Shaping a nanobody to a Streptomyces SDR family oxidoreductase

How does a binder grip a surface with so many small side chains? This site on a Streptomyces SDR family oxidoreductase spans helices, strands and loops, where alanines, glycines and prolines lie among leucines, a tyrosine and several polar or charged residues. A nanobody has to cover the nonpolar patches while leaving the polar groups with partners, whether protein or water.

The target sequence: MSEQRVVLVTGGGTGIGAATARVLRTAGHQVVISGRRPEPLRRVAEETGALAHPSDVADPEAVRELVEATATAYGRLDGVVLNAGIGRGGAVGDTTAEDWEELIRTNLTGPFLLLRAAGGQQMRQR

The starting nanobody: QVQLVETGGGLVQPGGSLRLSCTASGFTFSSKDMTWYRQAPGKQRELVAVILAGDGKGNYTDSVRGRFTISRDNTKNMVYLQMNSLKPEDTAVYYCNVFGPFSWGQGTQVTVSS

Modelled complex:
């Protein structure tokens, strides 16, 4: 059997994130799933046994709370699957400044905040 | 369908103790990690403790570590939270749960006041 790990999956309520959570749970790992919408997370949590923690990863306080909740639940954090993201197609002229800021927050700022928080937690586990 | 019923709350003085109980049904209890959450007035619900299905290991948020003990009885489908050395900041409605913070019962009120 593989060594049991504690993995946080962002965007874990739909798509690749949900599929990743299913595979990890089937393999016997402990999984926390996050995302902005509670209902998709609830369905995956009930299906797989993953622990859901709804969160906006672009919010620094929410990221700290998410990492802390993971450590509280399972005593450690071994890995993060950075899956949360948004895409936008269309002409550049149709993208508002607000749309661009949201893309940057979700796709770039959020991953950085999570890596920083997860790295800090892993250092404390040593 | 999942049903979780919390009991055991009450009014206690600082330094006192309470034991909360949660009766679970509608799922295979012995194979699931179980949780306690709390919600203080004007605050969001927060995770307090988790007890693992396998070895029954308890894990806790920093503010309660050393004072609270989570335990389970798989023969009765029950989860417990023993709360010692209670402080006014522990005042909250306490909820047990499985899977995450989605569906809430009525919870049980704990009030710590002199």
């Amino acid at each position: 059997m593989s060594e049991q790990r504690v993995v946080l999956v962002t965007g874990g309520g739909t798509g690749i994130g949900a599929a990743t959570a299913r595979v990890l749970r089937t393999a016997g790992h402990q999984v926390v799933i996050s995302g902005r919408r509670p209902e998709p997370l609830r369905r995956v949590a009930e299906e797989t046994g993953a622990l859901a923690h709804p969160s906006d990863v672009a919010d620094p306080e929410a990221v700290r709370e998410l990492v802390e909740a993971t450590a509280t639940a399972y005593g450690r954090l071994d890995g993060v699957v950075l899956n949360a993201g948004i895409g936008r197609g269309g002409a550049v002229g149709d993208t508002t400044a607000e749309d661009w800021e949201e893309l940057i927050r979700t796709n770039l700022t959020g991953p950085f905040l999570l890596l920083r928080a997860a790295g800090g937690q892993q250092m404390r586990q040593r | 369908q999942v049903q979780l019923v919390e009991t055991g709350g009450g009014l206690v003085q600082p330094g006192g103790s309470l034991r909360l109980s949660c009766t679970a049904s509608g799922f295979t209890f012995s194979s699931k990690d179980m949780t306690w959450y709390r919600q203080a007035p004007g605050k969001q619900r927060e995770l307090v403790a988790v007890i693992l299905a396998g070895d029954g290991k308890g894990n806790y948020t920093d503010s309660v570590r050393g004072r609270f003990t989570i335990s389970r009885d798989n023969t009765k489908n029950m989860v417990y939270l023993q709360m010692n050395s209670l402080k006014p900041e522990d005042t909250a409605v306490y909820y047990c749960n499985v899977f995450g913070p989605f569906s809430w019962g009525q919870g049980t009120q704990v009030t710590v006041s002199s």

Every structure and outcome here is computed, and none comes from a binding experiment. Residues are numbered sequentially along each chain, without an antibody numbering scheme.

At the start, the nanobody's framework residue L47 and its CDR2 residues V50, L52 and N59 gather around target T72, A73 and Y74. In CDR3, F99, P101 and F102 cover a second patch, running from target P38 to P54. Each variant is made from the best design so far and compared with it.

1. P101→F ranks lower than the starting design. The CDR3 proline rests against target P54, and with phenylalanine there the nanobody has no reliably predicted placement. Proline is compact and restricts its own backbone, so it may both fit this spot and help shape the loop. It stays.

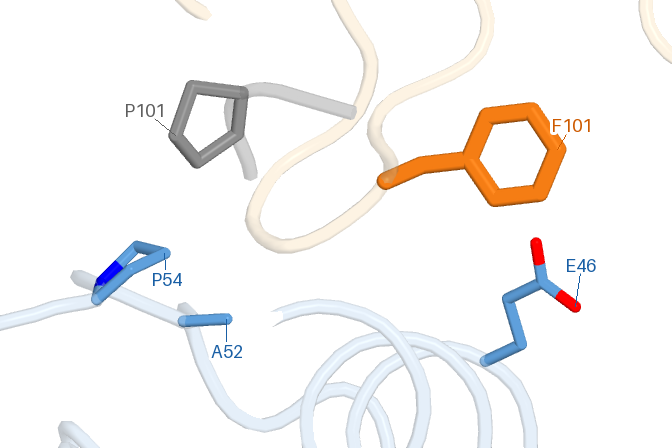
P101→F laid onto the earlier design's pose near target E46, A52 and P54, with the old side chain gray, the new one orange and target residues blue. Only one of the repeated predictions is pictured each time, with dashes for its possible hydrogen bonds; the text goes by what most predictions agree on, which may be fewer bonds.

2. With L52→Q, computed binding goes up. Leucine at this CDR2 position lies against target Y74. Glutamine keeps that contact and adds a hydrogen bond to target Q30, which suggests that an amide tip suits this partly polar spot better than plain hydrocarbon. The variant becomes the best design so far.

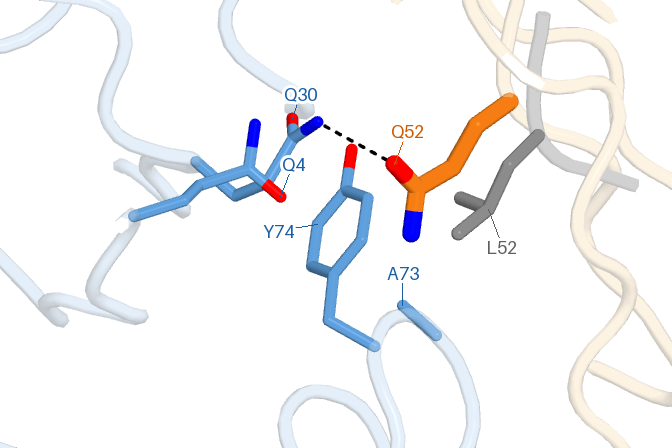
L52→Q with target Q4, Q30, A73 and Y74.

3. G100→D + F102→H ranks far lower. In CDR3, G100 only grazes target L51 and A52, while F102 nestles among P38, L41, R42, A52 and P54. The variant finds no convincing pose. A more polar ring or a charge in place of glycine could be responsible, and both are dropped.

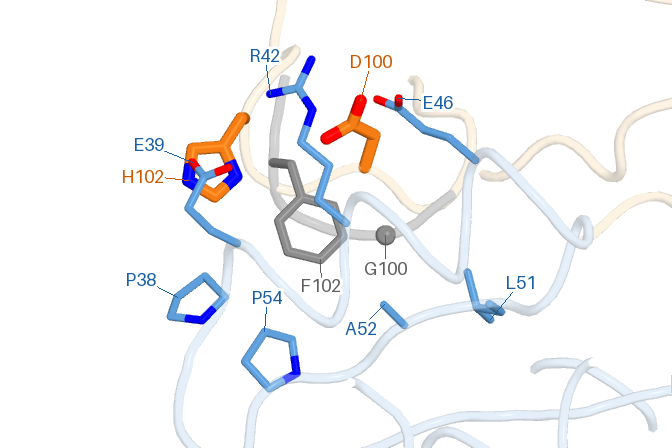
G100→D + F102→H laid onto the earlier pose, near target P38, R42, L51, A52 and P54.

4. Q52→N brings computed binding down. Glutamine bonds to target Q30 and leans on Y74, whereas asparagine merely brushes Q30. Binder K32 gains a contact with target G49, but that does not compensate. The same amide on a chain one carbon shorter apparently lacks the reach, so Q52 is kept.

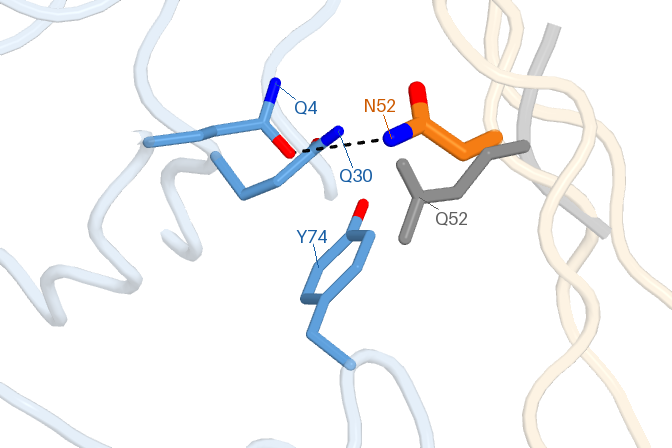
Q52→N with target Q4, Q30 and Y74.

5. G54→S leaves the ranking about the same. This CDR2 glycine has no consistent contact with the target, and serine only skims target Q30. The position seems to lie on the fringe, where a small hydroxyl adds little. The mutation is not carried forward.

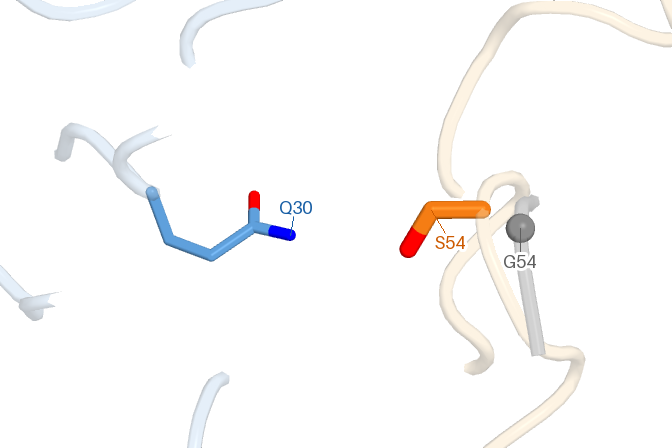
G54→S beside target Q30.

6. For Q52→L + F99→G, computed binding falls steeply, and no dependable pose remains. Restoring leucine gives up the hydrogen bond to target Q30, while glycine removes the CDR3 ring that covers target A45 and E46. The starting design docks with L52, so losing F99 is probably the larger problem.

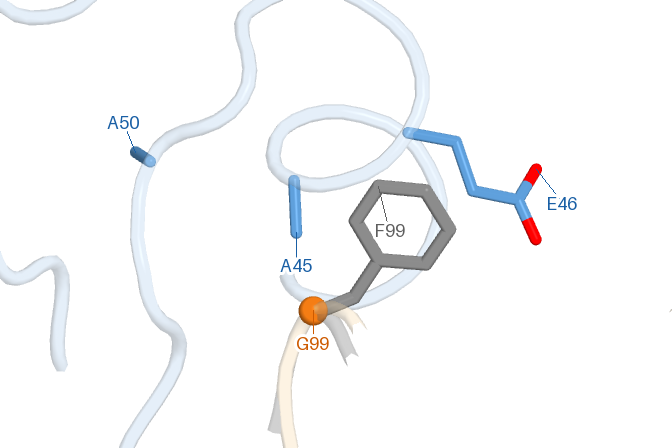
F99→G with target A45, E46 and A50.

7. V50→W ranks far lower. The CDR2 valine sits against target A73, and the tryptophan variant cannot be placed with confidence. A larger hydrophobic group helps only where there is room for it, and this double ring probably holds the two surfaces apart.

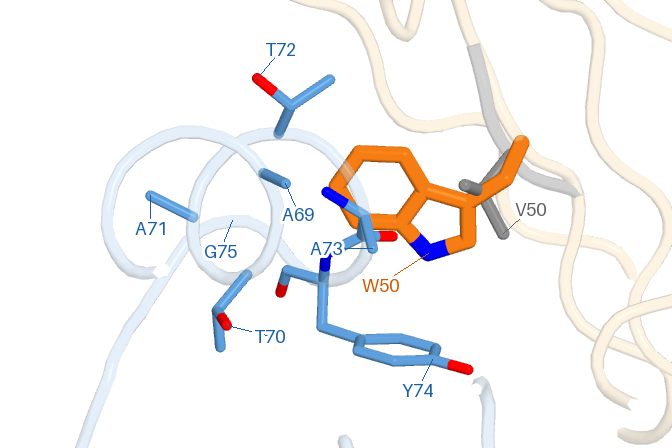
V50→W laid onto the earlier pose, beside target A69, T72, A73 and Y74.

8. Computed binding drops sharply with T35→V + F99→I. Beforehand, T35 in CDR1 lightly touches target L51, and F99 covers A45 and E46 while its backbone hydrogen-bonds to that of target A52. Afterwards the docking is uncertain. Isoleucine branches close to the backbone and may imitate a flat ring poorly, though the lost threonine hydroxyl could also matter.

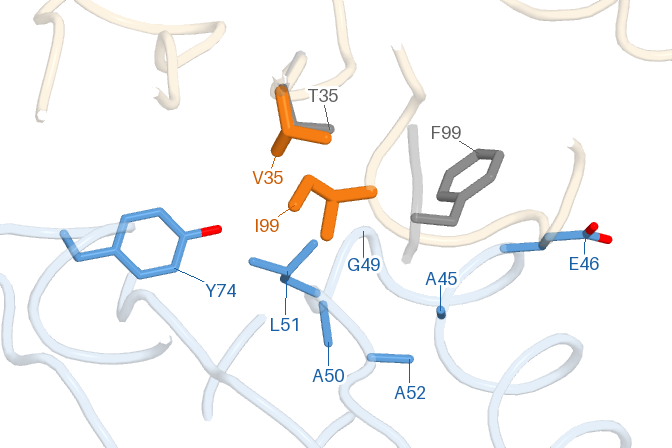
T35→V + F99→I laid onto the earlier pose, near target A45, E46, L51 and A52.

9. F99→E + S103→R ranks much lower, with no trustworthy pose. Glutamate puts a negative charge where the ring meets target A45 and the likewise negative E46, so repulsion is plausible. S103 in CDR3 has no steady target contact, but an effect from arginine cannot be excluded.

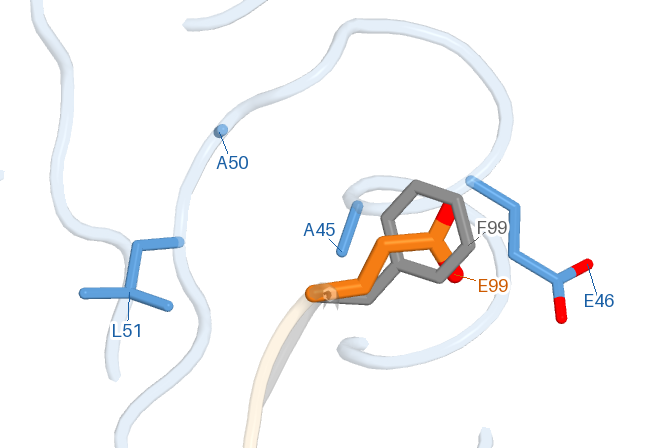
F99→E with target A45, E46, A50 and L51.

10. D33→L + F99→I sends computed binding far down. D33 in CDR1 both touches and hydrogen-bonds to target Y74, and a leucine side chain cannot form such a bond. With the F99 ring also gone from target A45 and E46, the nanobody has no clear placement. Either loss could explain it.

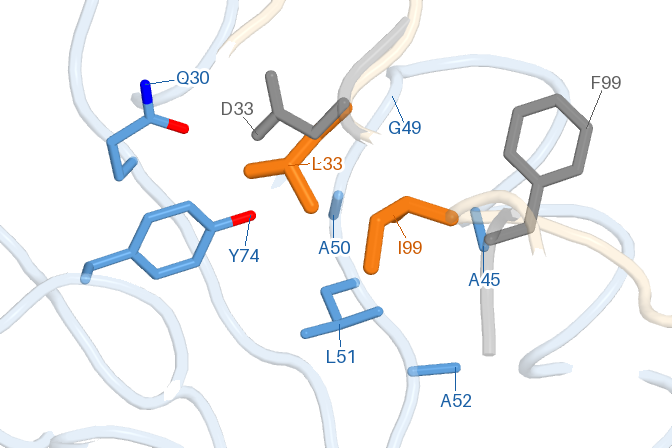
D33→L + F99→I laid onto the earlier pose, near target Q30, A45, A52 and Y74.

11. N59→M + G100→F ranks far below the best design so far. N59 in CDR2 lies against target A73 and Y74, and G100 passes close to L51 and A52. No reliable complex emerges. A ring in place of glycine may crowd or distort CDR3, although the methionine's share is unknown.

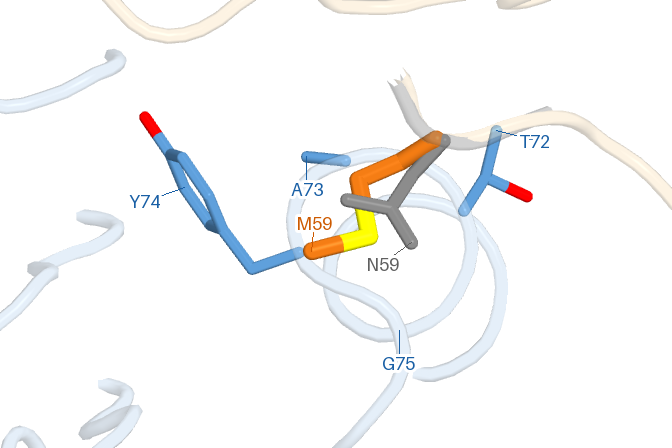
N59→M laid onto the earlier pose, beside target T72, A73, Y74 and G75.

12. With V50→S + P101→M, computed binding goes down a long way and the pose becomes uncertain. Serine offers target A73 less nonpolar surface than valine does, and flexible methionine replaces the rigid proline at target P54. Both patches change at once, so neither mutation can be singled out.

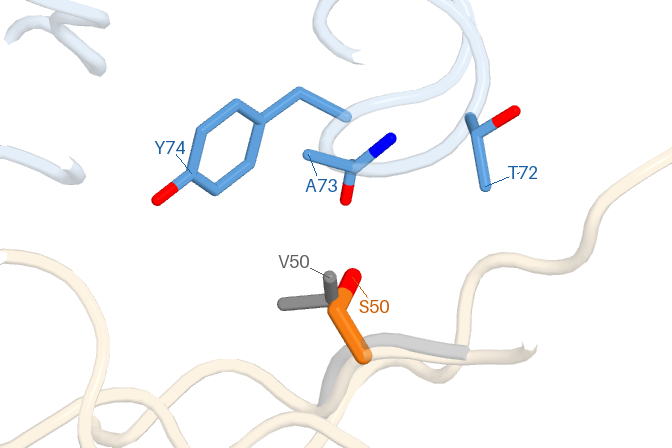
V50→S laid onto the earlier pose, beside target T72, A73 and Y74.

13. F102→W + S103→G ranks far lower, again without a convincing placement. Tryptophan may be too large for the space F102 fills among target P38, L41, R42, A52 and P54. Glycine could also loosen CDR3, even though the serine it replaces has no lasting target contact.

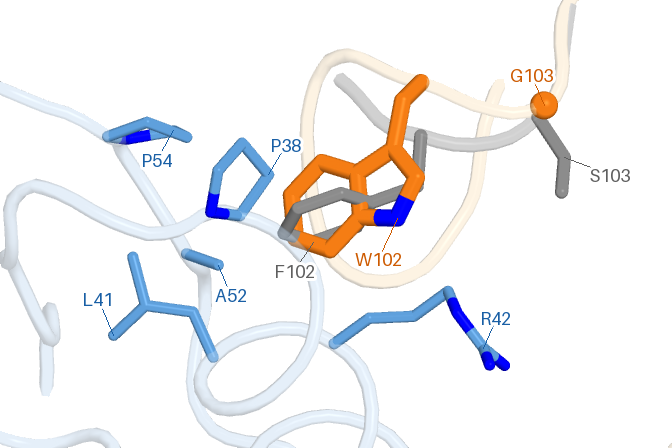
F102→W + S103→G with target P38, L41, R42, A52 and P54.

14. N59→I + F99→V produces a large fall in computed binding. The original residues meet target A73 and Y74 on one patch and A45 and E46 on the other, while the variant has no dependable pose. This fits a need for the ring at binder position 99, but does not isolate it.

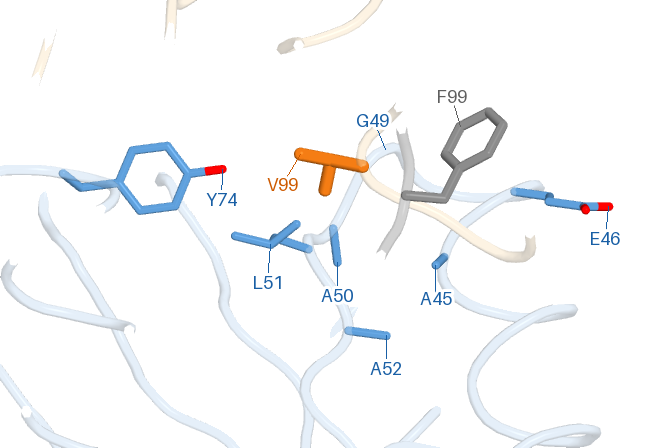
F99→V laid onto the earlier pose, near target A45, E46, G49 and A52.

15. K32→Y + K57→R ranks higher. In CDR1, lysine only grazes target E46, whereas tyrosine lies across E46 and G49 and hydrogen-bonds to the E46 backbone. Binder T35 also settles against target L51. Position 57 in CDR2 has no steady contact before or after, so tyrosine is the likelier contributor, though it is not tested alone. Both mutations join Q52 in the best design so far.

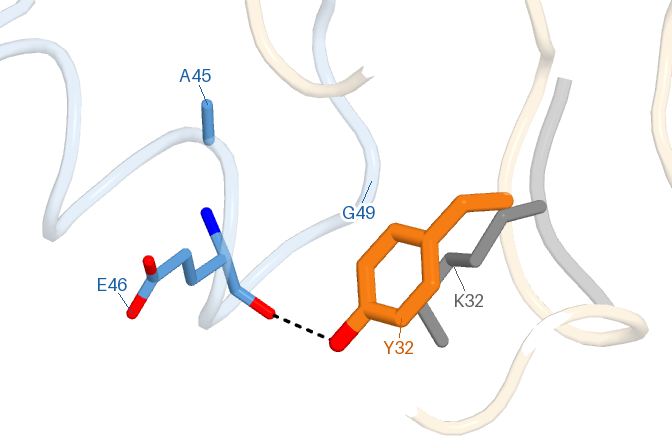
K32→Y with target A45, E46 and G49.

16. N59→Q takes computed binding sharply down. Glutamine still meets target A73 and Y74, but packing is lost elsewhere: binder D33 on target Y74, binder T35 on target L51, and binder L47 on target A69. The extra carbon may nudge the whole nanobody out of its close fit, so N59 stays.

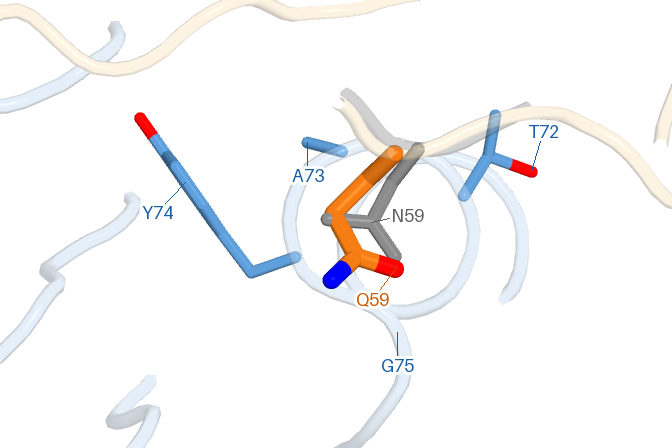
N59→Q with target T72, A73, Y74 and G75.

17. D33→E ranks much lower. Aspartate touches and hydrogen-bonds to target Y74, while the glutamate variant cannot be docked with any certainty. Because the charge is unchanged, the result points to side-chain length and hydrogen-bond geometry.

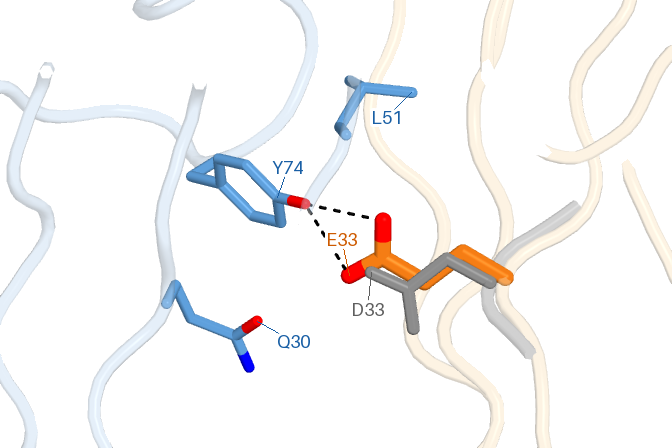
D33→E with target Q30, L51 and Y74.

18. After F99→L, computed binding is far lower. Leucine keeps the contacts with target A45 and E46 and the backbone bond to A52, and even reaches G49. However, binder D33, T35 and F102 lose their packing against target Y74, L51 and P54, respectively. This single mutation suggests that the aromatic ring helps seat the rest of the interface.

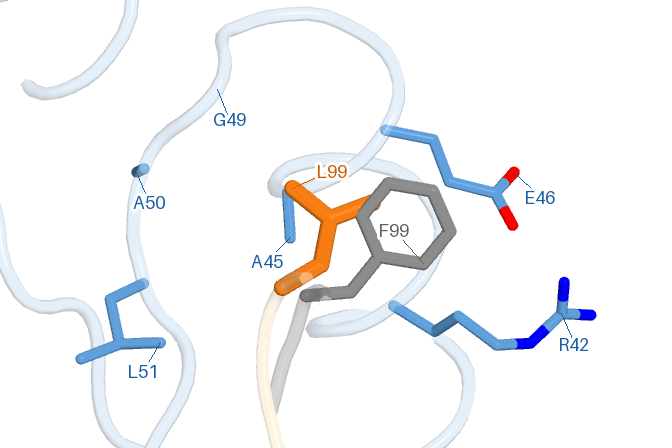
F99→L with target R42, A45, E46 and G49.

19. V50→Y ranks far lower. Valine's contact with target A73 gives way to a complex with no reliable arrangement. As with tryptophan, the likely reason is that a large ring does not fit, and valine is retained.

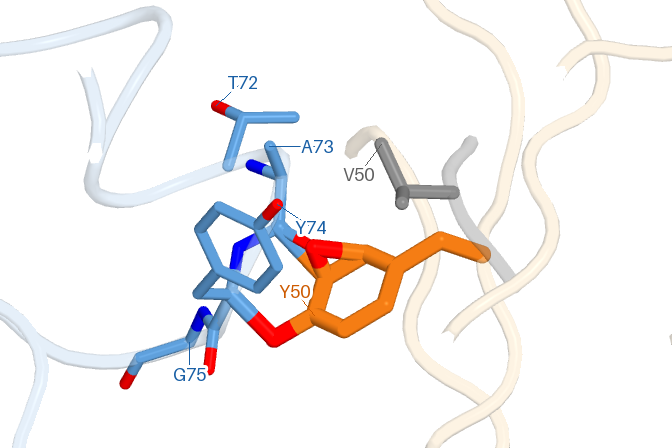
V50→Y with target T72, A73, Y74 and G75.

The best design overall is variant 15, which carries K32→Y + L52→Q + K57→R. It ranks far higher than the start, and its predicted interface is moderately confident.

Its sequence: QVQLVETGGGLVQPGGSLRLSCTASGFTFSSYDMTWYRQAPGKQRELVAVIQAGDGRGNYTDSVRGRFTISRDNTKNMVYLQMNSLKPEDTAVYYCNVFGPFSWGQGTQVTVSS

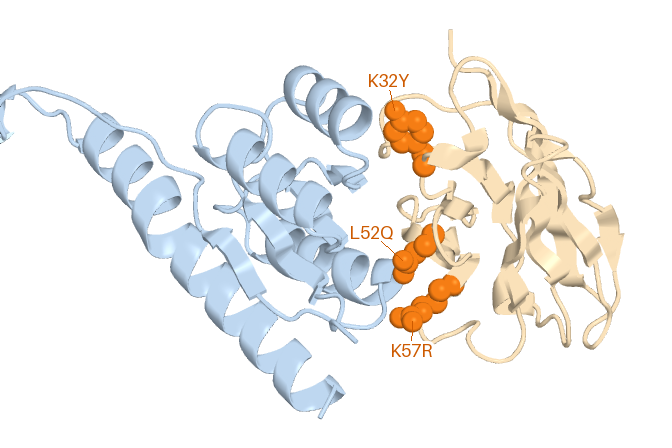
The final complex, with the target pale blue, the binder pale orange and the side chains that differ from the start as orange spheres.

So what does this target want? In the binder's CDR3, the predictions favor phenylalanine at 99, covering target A45 and E46 and bonding through its backbone to A52. They also favor proline at 101 against target P54. Binder F102 fills the space around target P38, L41 and R42 and looks worth keeping, although it is only ever changed alongside another residue.

In CDR1 and CDR2, the predictions favor hydrogen-bonding side chains of particular lengths: glutamine at 52 to reach target Q30, the short aspartate at 33 for target Y74, and probably tyrosine at 32 for the backbone of target E46. Compact V50 and N59, with framework L47, fit around target A73, while binder T35 meets target L51.

The changes to avoid, on these predictions, are large rings at binder positions 50 and 101, loss of the ring at 99, a shorter amide at 52, and longer side chains at 33 or 59. On this surface, a difference of one carbon can be enough to bring computed binding far down.